An aspartate juts from a helix of the Haloarculaceae ribonuclease VapC, its negative charge close beside a patch of hydrophobic side chains. The starting nanobody was modelled across both.

Target sequence, possibly one domain of the protein: MILDACFLIDLLEGDDAAVAKLDEISDDLLVVPTLVYTEVAVGIDPETAAGKRFEEIMDGIPLAPYDGEATRHAVDVQRDLQSRGERIGAVDAMIAGIALARGEPIVTRNAGEFARTPVRVSPY

Starting nanobody: QVQLQESGGGLVQPGGSLRLSCAASGRIPNTVASSWFRQAPGKEREFVATALRWRDLKFYADSVQGRFTVSRDNAKNTVYLQMNSLKPEDTAVYYCAIRLRLSDGRSQRYWGQGTQVTVSS

Computed backbone of the complex, before any changes:
Amino acid sequence: MILDACFLIDLLEGDDAAVAKLDEISDDLLVVPTLVYTEVAVGIDPETAAGKRFEEIMDGIPLAPYDGEATRHAVDVQRDLQSRGERIGAVDAMIAGIALARGEPIVTRNAGEFARTPVRVSPY
Amino acid sequence: QVQLQESGGGLVQPGGSLRLSCAASGRIPNTVASSWFRQAPGKEREFVATALRWRDLKFYADSVQGRFTVSRDNAKNTVYLQMNSLKPEDTAVYYCAIRLRLSDGRSQRYWGQGTQVTVSS
């Protein structure tokens, strides 16, 4: 299960739907894309309680790299969407590439962003 | 229908301590998360603390970190909030919220009625 930025942010804020989803998927292998880690972490002061919560969550979750295979998938996804005038955000295309390289669904509140991609979505 | 009842609120001097309890009535399946929120007059309800079943993690708002502790007694189906070193800024109605996994696989969130905490000299 690939966790996106909105899911991590919602978890940090104690969002009811995110908490419920986490319990549902608790027995699955959870991973966070390196890109998502960066996106979330830059918005958090590490010396606050929120920063400490983020560190505690991530300590148990491996990072998924944006490697060569993920890159090829991301290029294919965005080229296909661009040919139809349906281009998505660059980071979302990269996350989709990671998910396709791993054959894993994305946990997201923003199912619409990925709906036009081959990526499986596990919404919350 | 699960019903939640908070207790343990009251009037306390600055620097004092209180322990809030949240008891669930009825049949309680697995608790997914137990949370405390608070609302001061004229302010929005704000997050205080959460205890997650996932890896037994506990999260606290910055304003209460190190002073408040959330815990659960599974045998009593009760959630606690231990509040130490209380400040006048902690004055609010405190609400318990519990998310349960139901037998049909759905999960649902329940709210308590609230208990008043007043910190005043």

That aspartate was the target's Asp23, which formed salt bridges with binder Arg53 and Arg101. Numbering runs sequentially along each chain, without an antibody scheme. All structures and effects on binding were computed, not measured. Each candidate was built from, and compared with, the best design so far: the incumbent.

## Candidate 1: p.Leu57Asp

In CDR2, p.Leu57Asp was predicted to weaken binding. The binder's leucine had rested against target Ile57, and the variant could not be placed reliably. A carboxylate was probably a poor neighbour for that hydrophobic side chain.

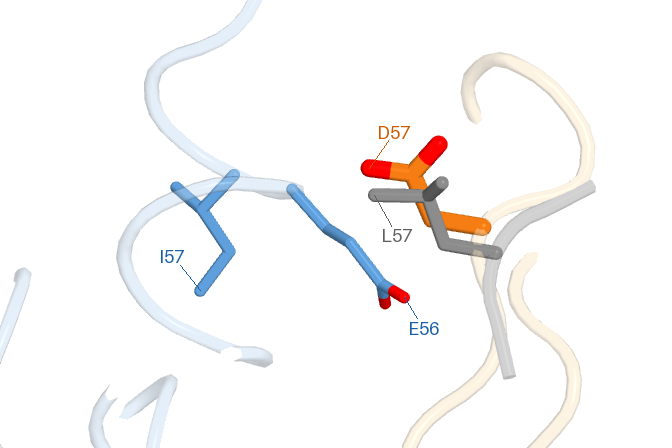
The p.Leu57Asp edit, with the old side chain in gray, the new one in orange, and target Glu56 and Ile57 in blue. Throughout, dashed lines are the polar contacts of just the one model drawn; only those that persist from model to model count as bonds in the text.

## Candidate 2: p.Arg101Gly

The CDR3 edit p.Arg101Gly was predicted to weaken binding. Glycine had no side chain to maintain the salt bridge with target Asp23, which may explain why no dependable complex emerged.

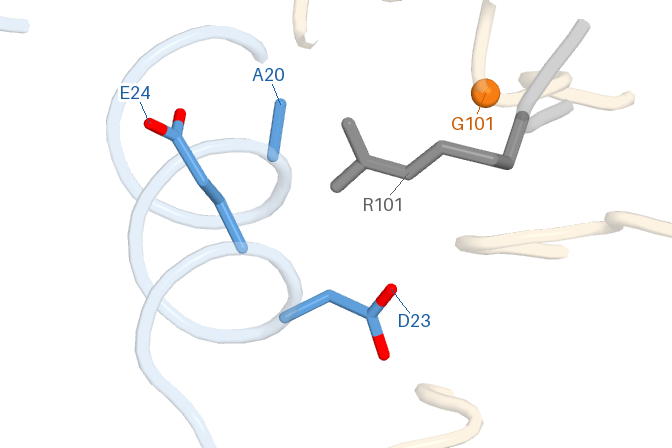
The p.Arg101Gly edit beside target Ala20, Asp23 and Glu24.

## Candidate 3: p.Leu52Trp

With p.Leu52Trp in CDR2, binding was predicted to strengthen, making this the incumbent. Leucine had reached only target Val19, whereas tryptophan also met Leu11, Leu22 and Ile57. The broad indole ring apparently covered enough hydrophobic surface to outweigh losses in the binder's framework, including hydrogen bonds from Tyr60 to target Arg53 and from Asp62 to target Ala50.

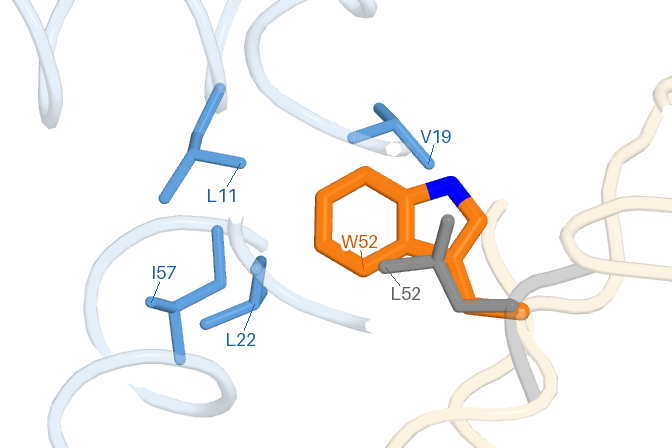
The p.Leu52Trp edit among target Leu11, Val19, Leu22 and Ile57.

## Candidate 4: p.Arg53Gln

Next door in CDR2, p.Arg53Gln was predicted to weaken binding sharply. The binder's arginine had paired with target Asp23, and the variant had no trustworthy placement. Glutamine can donate hydrogen bonds but is neutral, so the missing charge was a likely contributor.

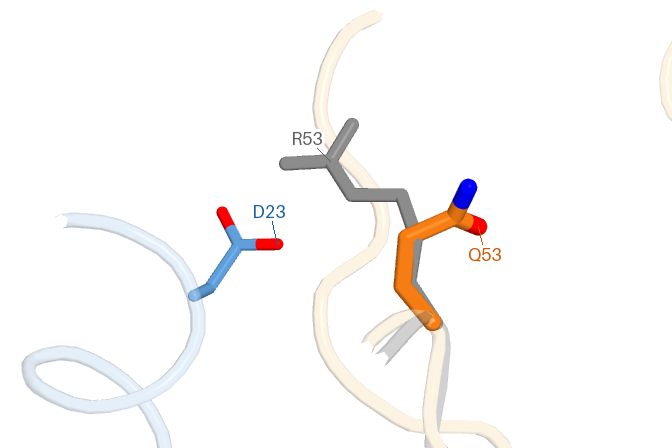
The binder's p.Arg53Gln edit beside target Asp23.

## Candidate 5: p.Phe59Gly

The CDR2 edit p.Phe59Gly was predicted to weaken binding greatly. The ring had lain against target Arg53, Glu56 and Ile57; with glycine, the binding arrangement became uncertain. The edit removed that packing surface and may also have loosened the backbone.

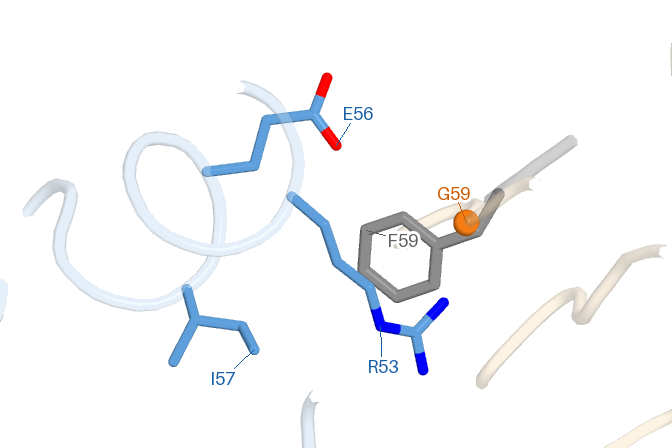
The p.Phe59Gly edit facing target Arg53, Glu56 and Ile57.

## Candidate 6: p.Arg53Lys

Binding was predicted to weaken with the binder edit p.Arg53Lys. Lysine kept the salt bridge to target Asp23, so the contacts alone did not explain the decline. Arginine's longer reach and flat guanidinium group may have suited the carboxylate better.

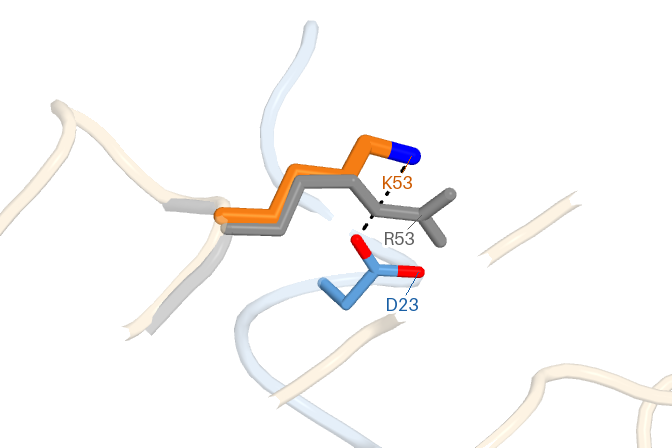
The binder's p.Arg53Lys edit beside target Asp23.

## Candidate 7: p.Val32Ile

In CDR1, p.Val32Ile was predicted to strengthen binding, and it joined Trp52 in the incumbent. Isoleucine retained valine's contacts with target Val19 and Asp23 and added Ala20. Its extra carbon plausibly filled a small gap against the helix, although binder Arg101 stopped packing against target Glu24.

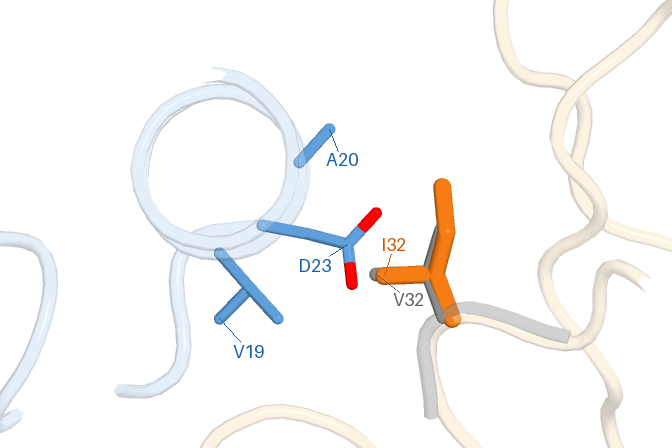
The p.Val32Ile edit near target Val19, Ala20 and Asp23.

## Candidate 8: p.Trp54Val

The CDR2 edit p.Trp54Val was predicted to weaken binding severely. Tryptophan had spanned target Leu22 on the helix and Ser26 and Leu30 in the following loop. Valine was probably too short to cover that ground, and no convincing complex resulted.

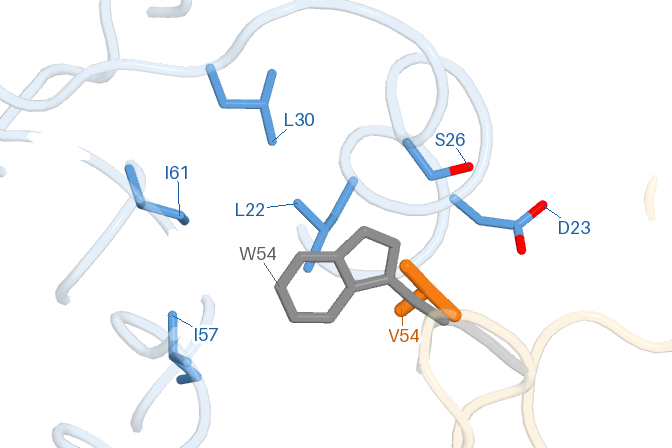
The p.Trp54Val edit with target Leu22, Asp23, Ser26, Leu30, Ile57 and Ile61.

## Candidate 9: p.Arg101Tyr

Back in CDR3, p.Arg101Tyr was predicted to weaken binding greatly. In the incumbent, arginine had bridged to target Asp23 and hydrogen-bonded to the backbone of Ala20. The variant's position was unresolved, perhaps because a rigid, neutral ring both lost the charge pairing and fitted awkwardly.

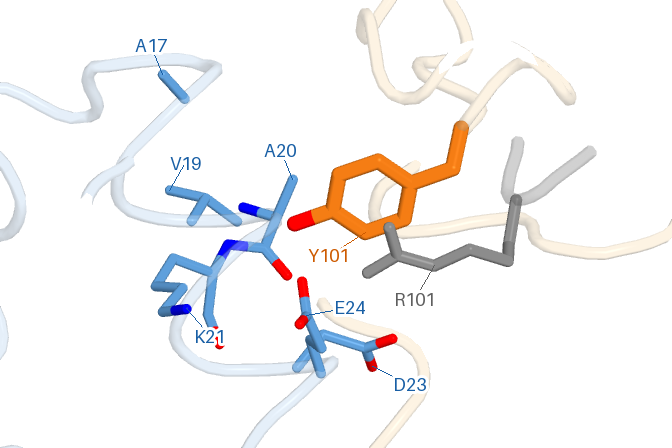
The p.Arg101Tyr variant laid onto the incumbent's pose, near target Ala20, Asp23 and Glu24.

## Candidate 10: p.Phe59Tyr and p.Arg101Trp

Together, p.Phe59Tyr and p.Arg101Trp were predicted to weaken binding sharply. The first added a hydroxyl to the ring touching target Arg53 and Ile57; the second removed the arginine bonded to target Ala20 and Asp23. No reliable arrangement emerged. Earlier results cast suspicion on losing binder Arg101, but neither edit was tested alone.

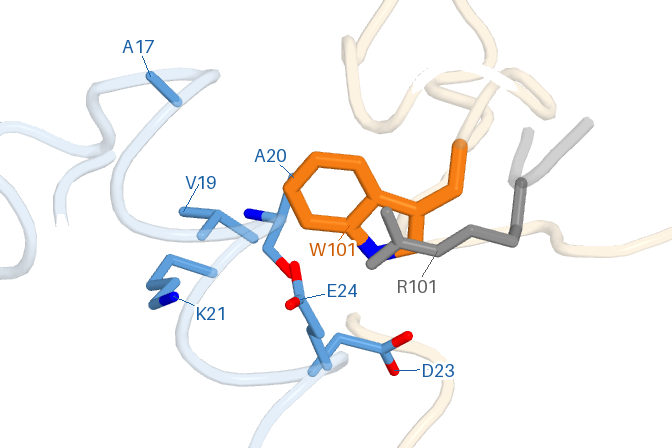
The p.Arg101Trp edit, with the variant laid onto the incumbent's pose, near target Ala20, Asp23 and Glu24.

## Candidate 11: p.Phe59Leu

With p.Phe59Leu, binding was predicted to weaken. Leucine still touched target Arg53 but lost phenylalanine's contact with Ile57. Alongside the larger decline with glycine, this suggested that a smaller hydrophobic side chain could only partly replace the ring.

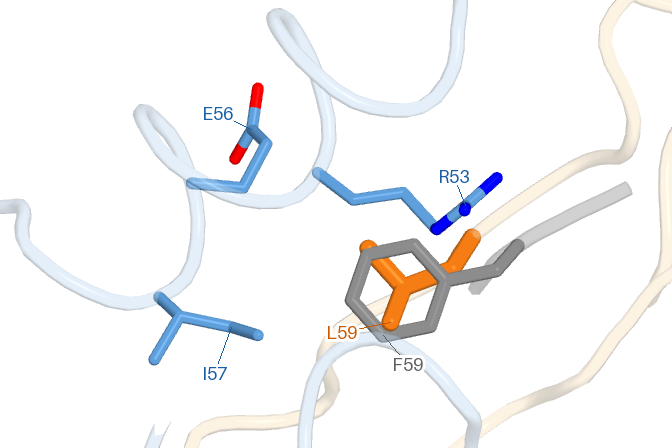
The p.Phe59Leu edit facing target Arg53, Glu56 and Ile57.

## Candidate 12: p.Asp56Gly and p.Arg99Ile

The pairing of p.Asp56Gly in CDR2 and p.Arg99Ile in CDR3 was predicted to strengthen binding greatly, and both entered the incumbent. Binder position 56 had no consistent target contact before or after. Ile99 kept arginine's packing against target Asp16 but gave up its salt bridge.

Those contacts did not explain the gain. Glycine may have eased the CDR2 turn or removed repulsion from an acidic surface, while Arg99's charge may have been dispensable because binder Arg109 also paired with Asp16. Neither edit could be credited separately.

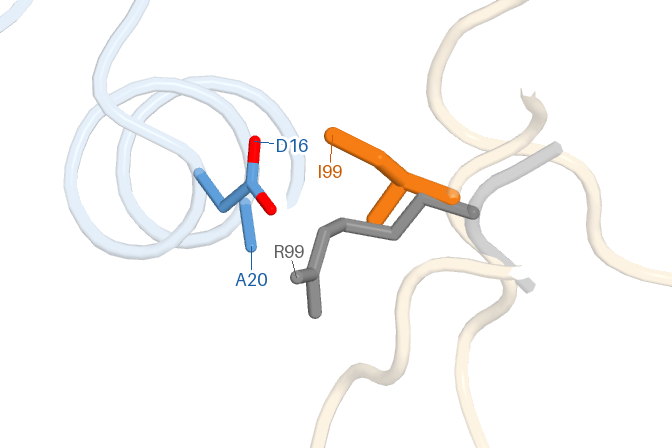
The p.Arg99Ile edit near target Asp16 and Ala20.

## Candidate 13: p.Trp52Leu

The reversion p.Trp52Leu was predicted to weaken binding. Where tryptophan had covered target Leu11, Val19, Leu22 and Ile57, leucine merely grazed Val19. A new contact between binder Asp62 and target Thr48 apparently could not compensate, again pointing to the value of bulk here.

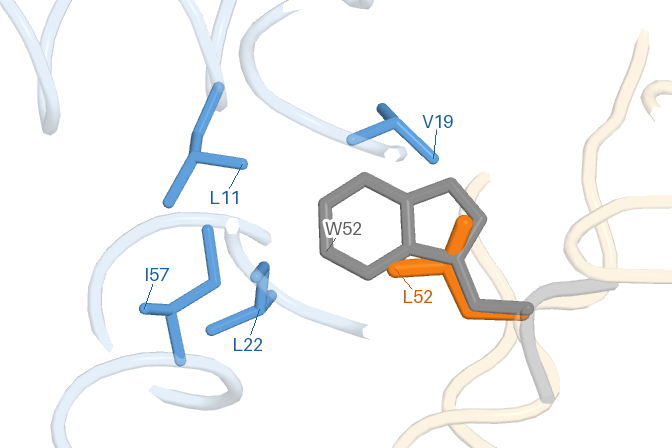
The p.Trp52Leu edit among target Leu11, Val19, Leu22 and Ile57.

## Candidate 14: p.Trp54Leu

Binding was predicted to weaken severely with p.Trp54Leu. Leucine held on to target Leu22 but lost Ser26 and Ile61. The effects spread: binder Trp52 parted from target Leu11 and Leu22, and binder Leu57 from target Glu56. Trp54 therefore seemed to help seat the surrounding CDR2 loop.

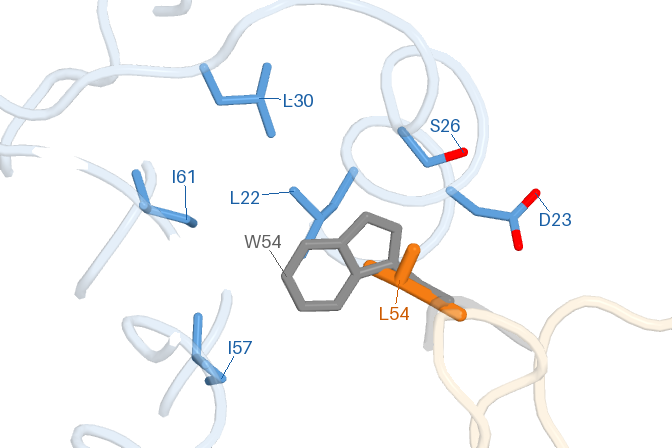
The p.Trp54Leu edit with target Leu22, Asp23, Ser26, Leu30, Ile57 and Ile61.

## Candidate 15: p.Arg53Lys and p.Arg55Asn

Combining p.Arg53Lys and p.Arg55Asn in CDR2 was predicted to weaken binding greatly. Binder Arg53 had paired with target Asp23, and Arg55 had hydrogen-bonded to the backbone of target Asp59. The variant lacked a credible placement. Lysine alone had cost less in an earlier incumbent, hinting that the shorter asparagine added harm, though its effect was not isolated.

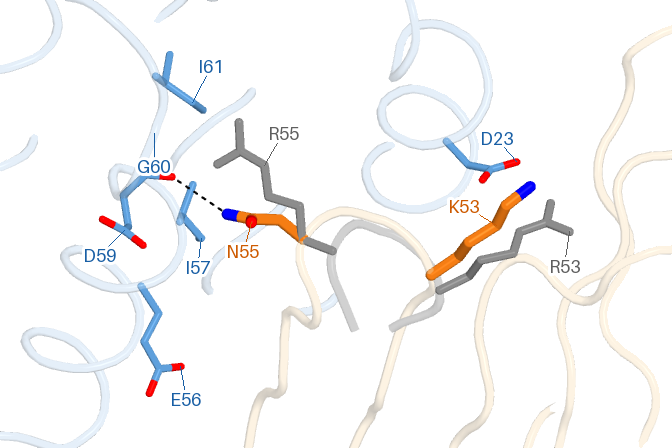
The p.Arg55Asn and p.Arg53Lys edits with target Asp23, Glu56, Ile57, Asp59, Gly60 and Ile61.

## Candidate 16: p.Gln108Arg

In CDR3, p.Gln108Arg was predicted to leave binding essentially unchanged, and the incumbent stayed. Neither side chain engaged the target persistently, so the added charge presumably sat too far away to matter.

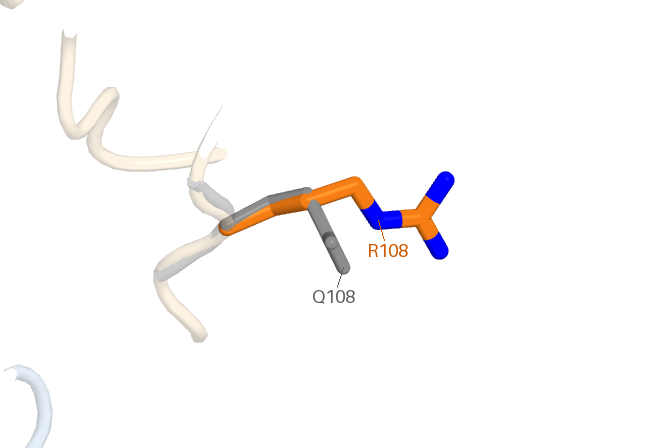
The p.Gln108Arg edit, with no target residue close enough to draw.

## What VapC wanted from a binder

The best design was candidate 12, carrying p.Val32Ile, p.Leu52Trp, p.Asp56Gly and p.Arg99Ile. Together, these were predicted to strengthen binding greatly over the start.

Final nanobody: QVQLQESGGGLVQPGGSLRLSCAASGRIPNTIASSWFRQAPGKEREFVATAWRWRGLKFYADSVQGRFTVSRDNAKNTVYLQMNSLKPEDTAVYYCAIILRLSDGRSQRYWGQGTQVTVSS

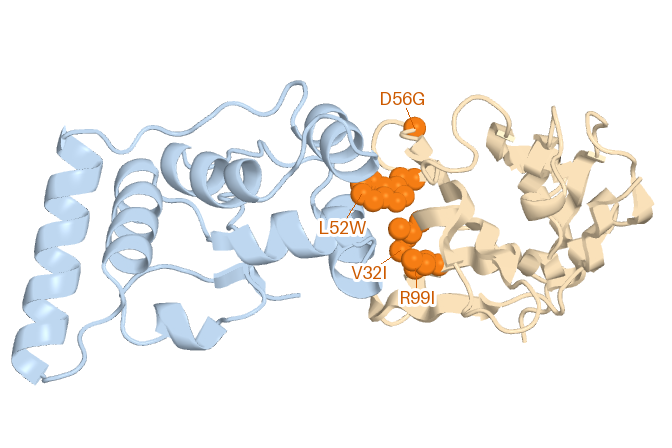
The final complex, with the target in pale blue, the binder in pale orange and side chains that differ from the start as orange spheres.

The predictions favored large aromatic side chains in CDR2: Trp52 over target Leu11, Val19, Leu22 and Ile57; Trp54 against target Leu22, Ser26 and Ile61; and Phe59 along target Arg53, Glu56 and Ile57. Binder Ile32 and Leu57 completed the hydrophobic packing, while Gly56 and Ile99 were favored as a pair.

Around target Asp23, they favored arginine at binder positions 53 and 101, with even lysine falling short at 53. Binder Arg55 and Arg109 supplied further modelled links, to the target's Asp59 backbone and to Asp16 respectively. The predictions argued against shrinking the aromatics, putting an acid at binder position 57, or replacing either arginine facing Asp23.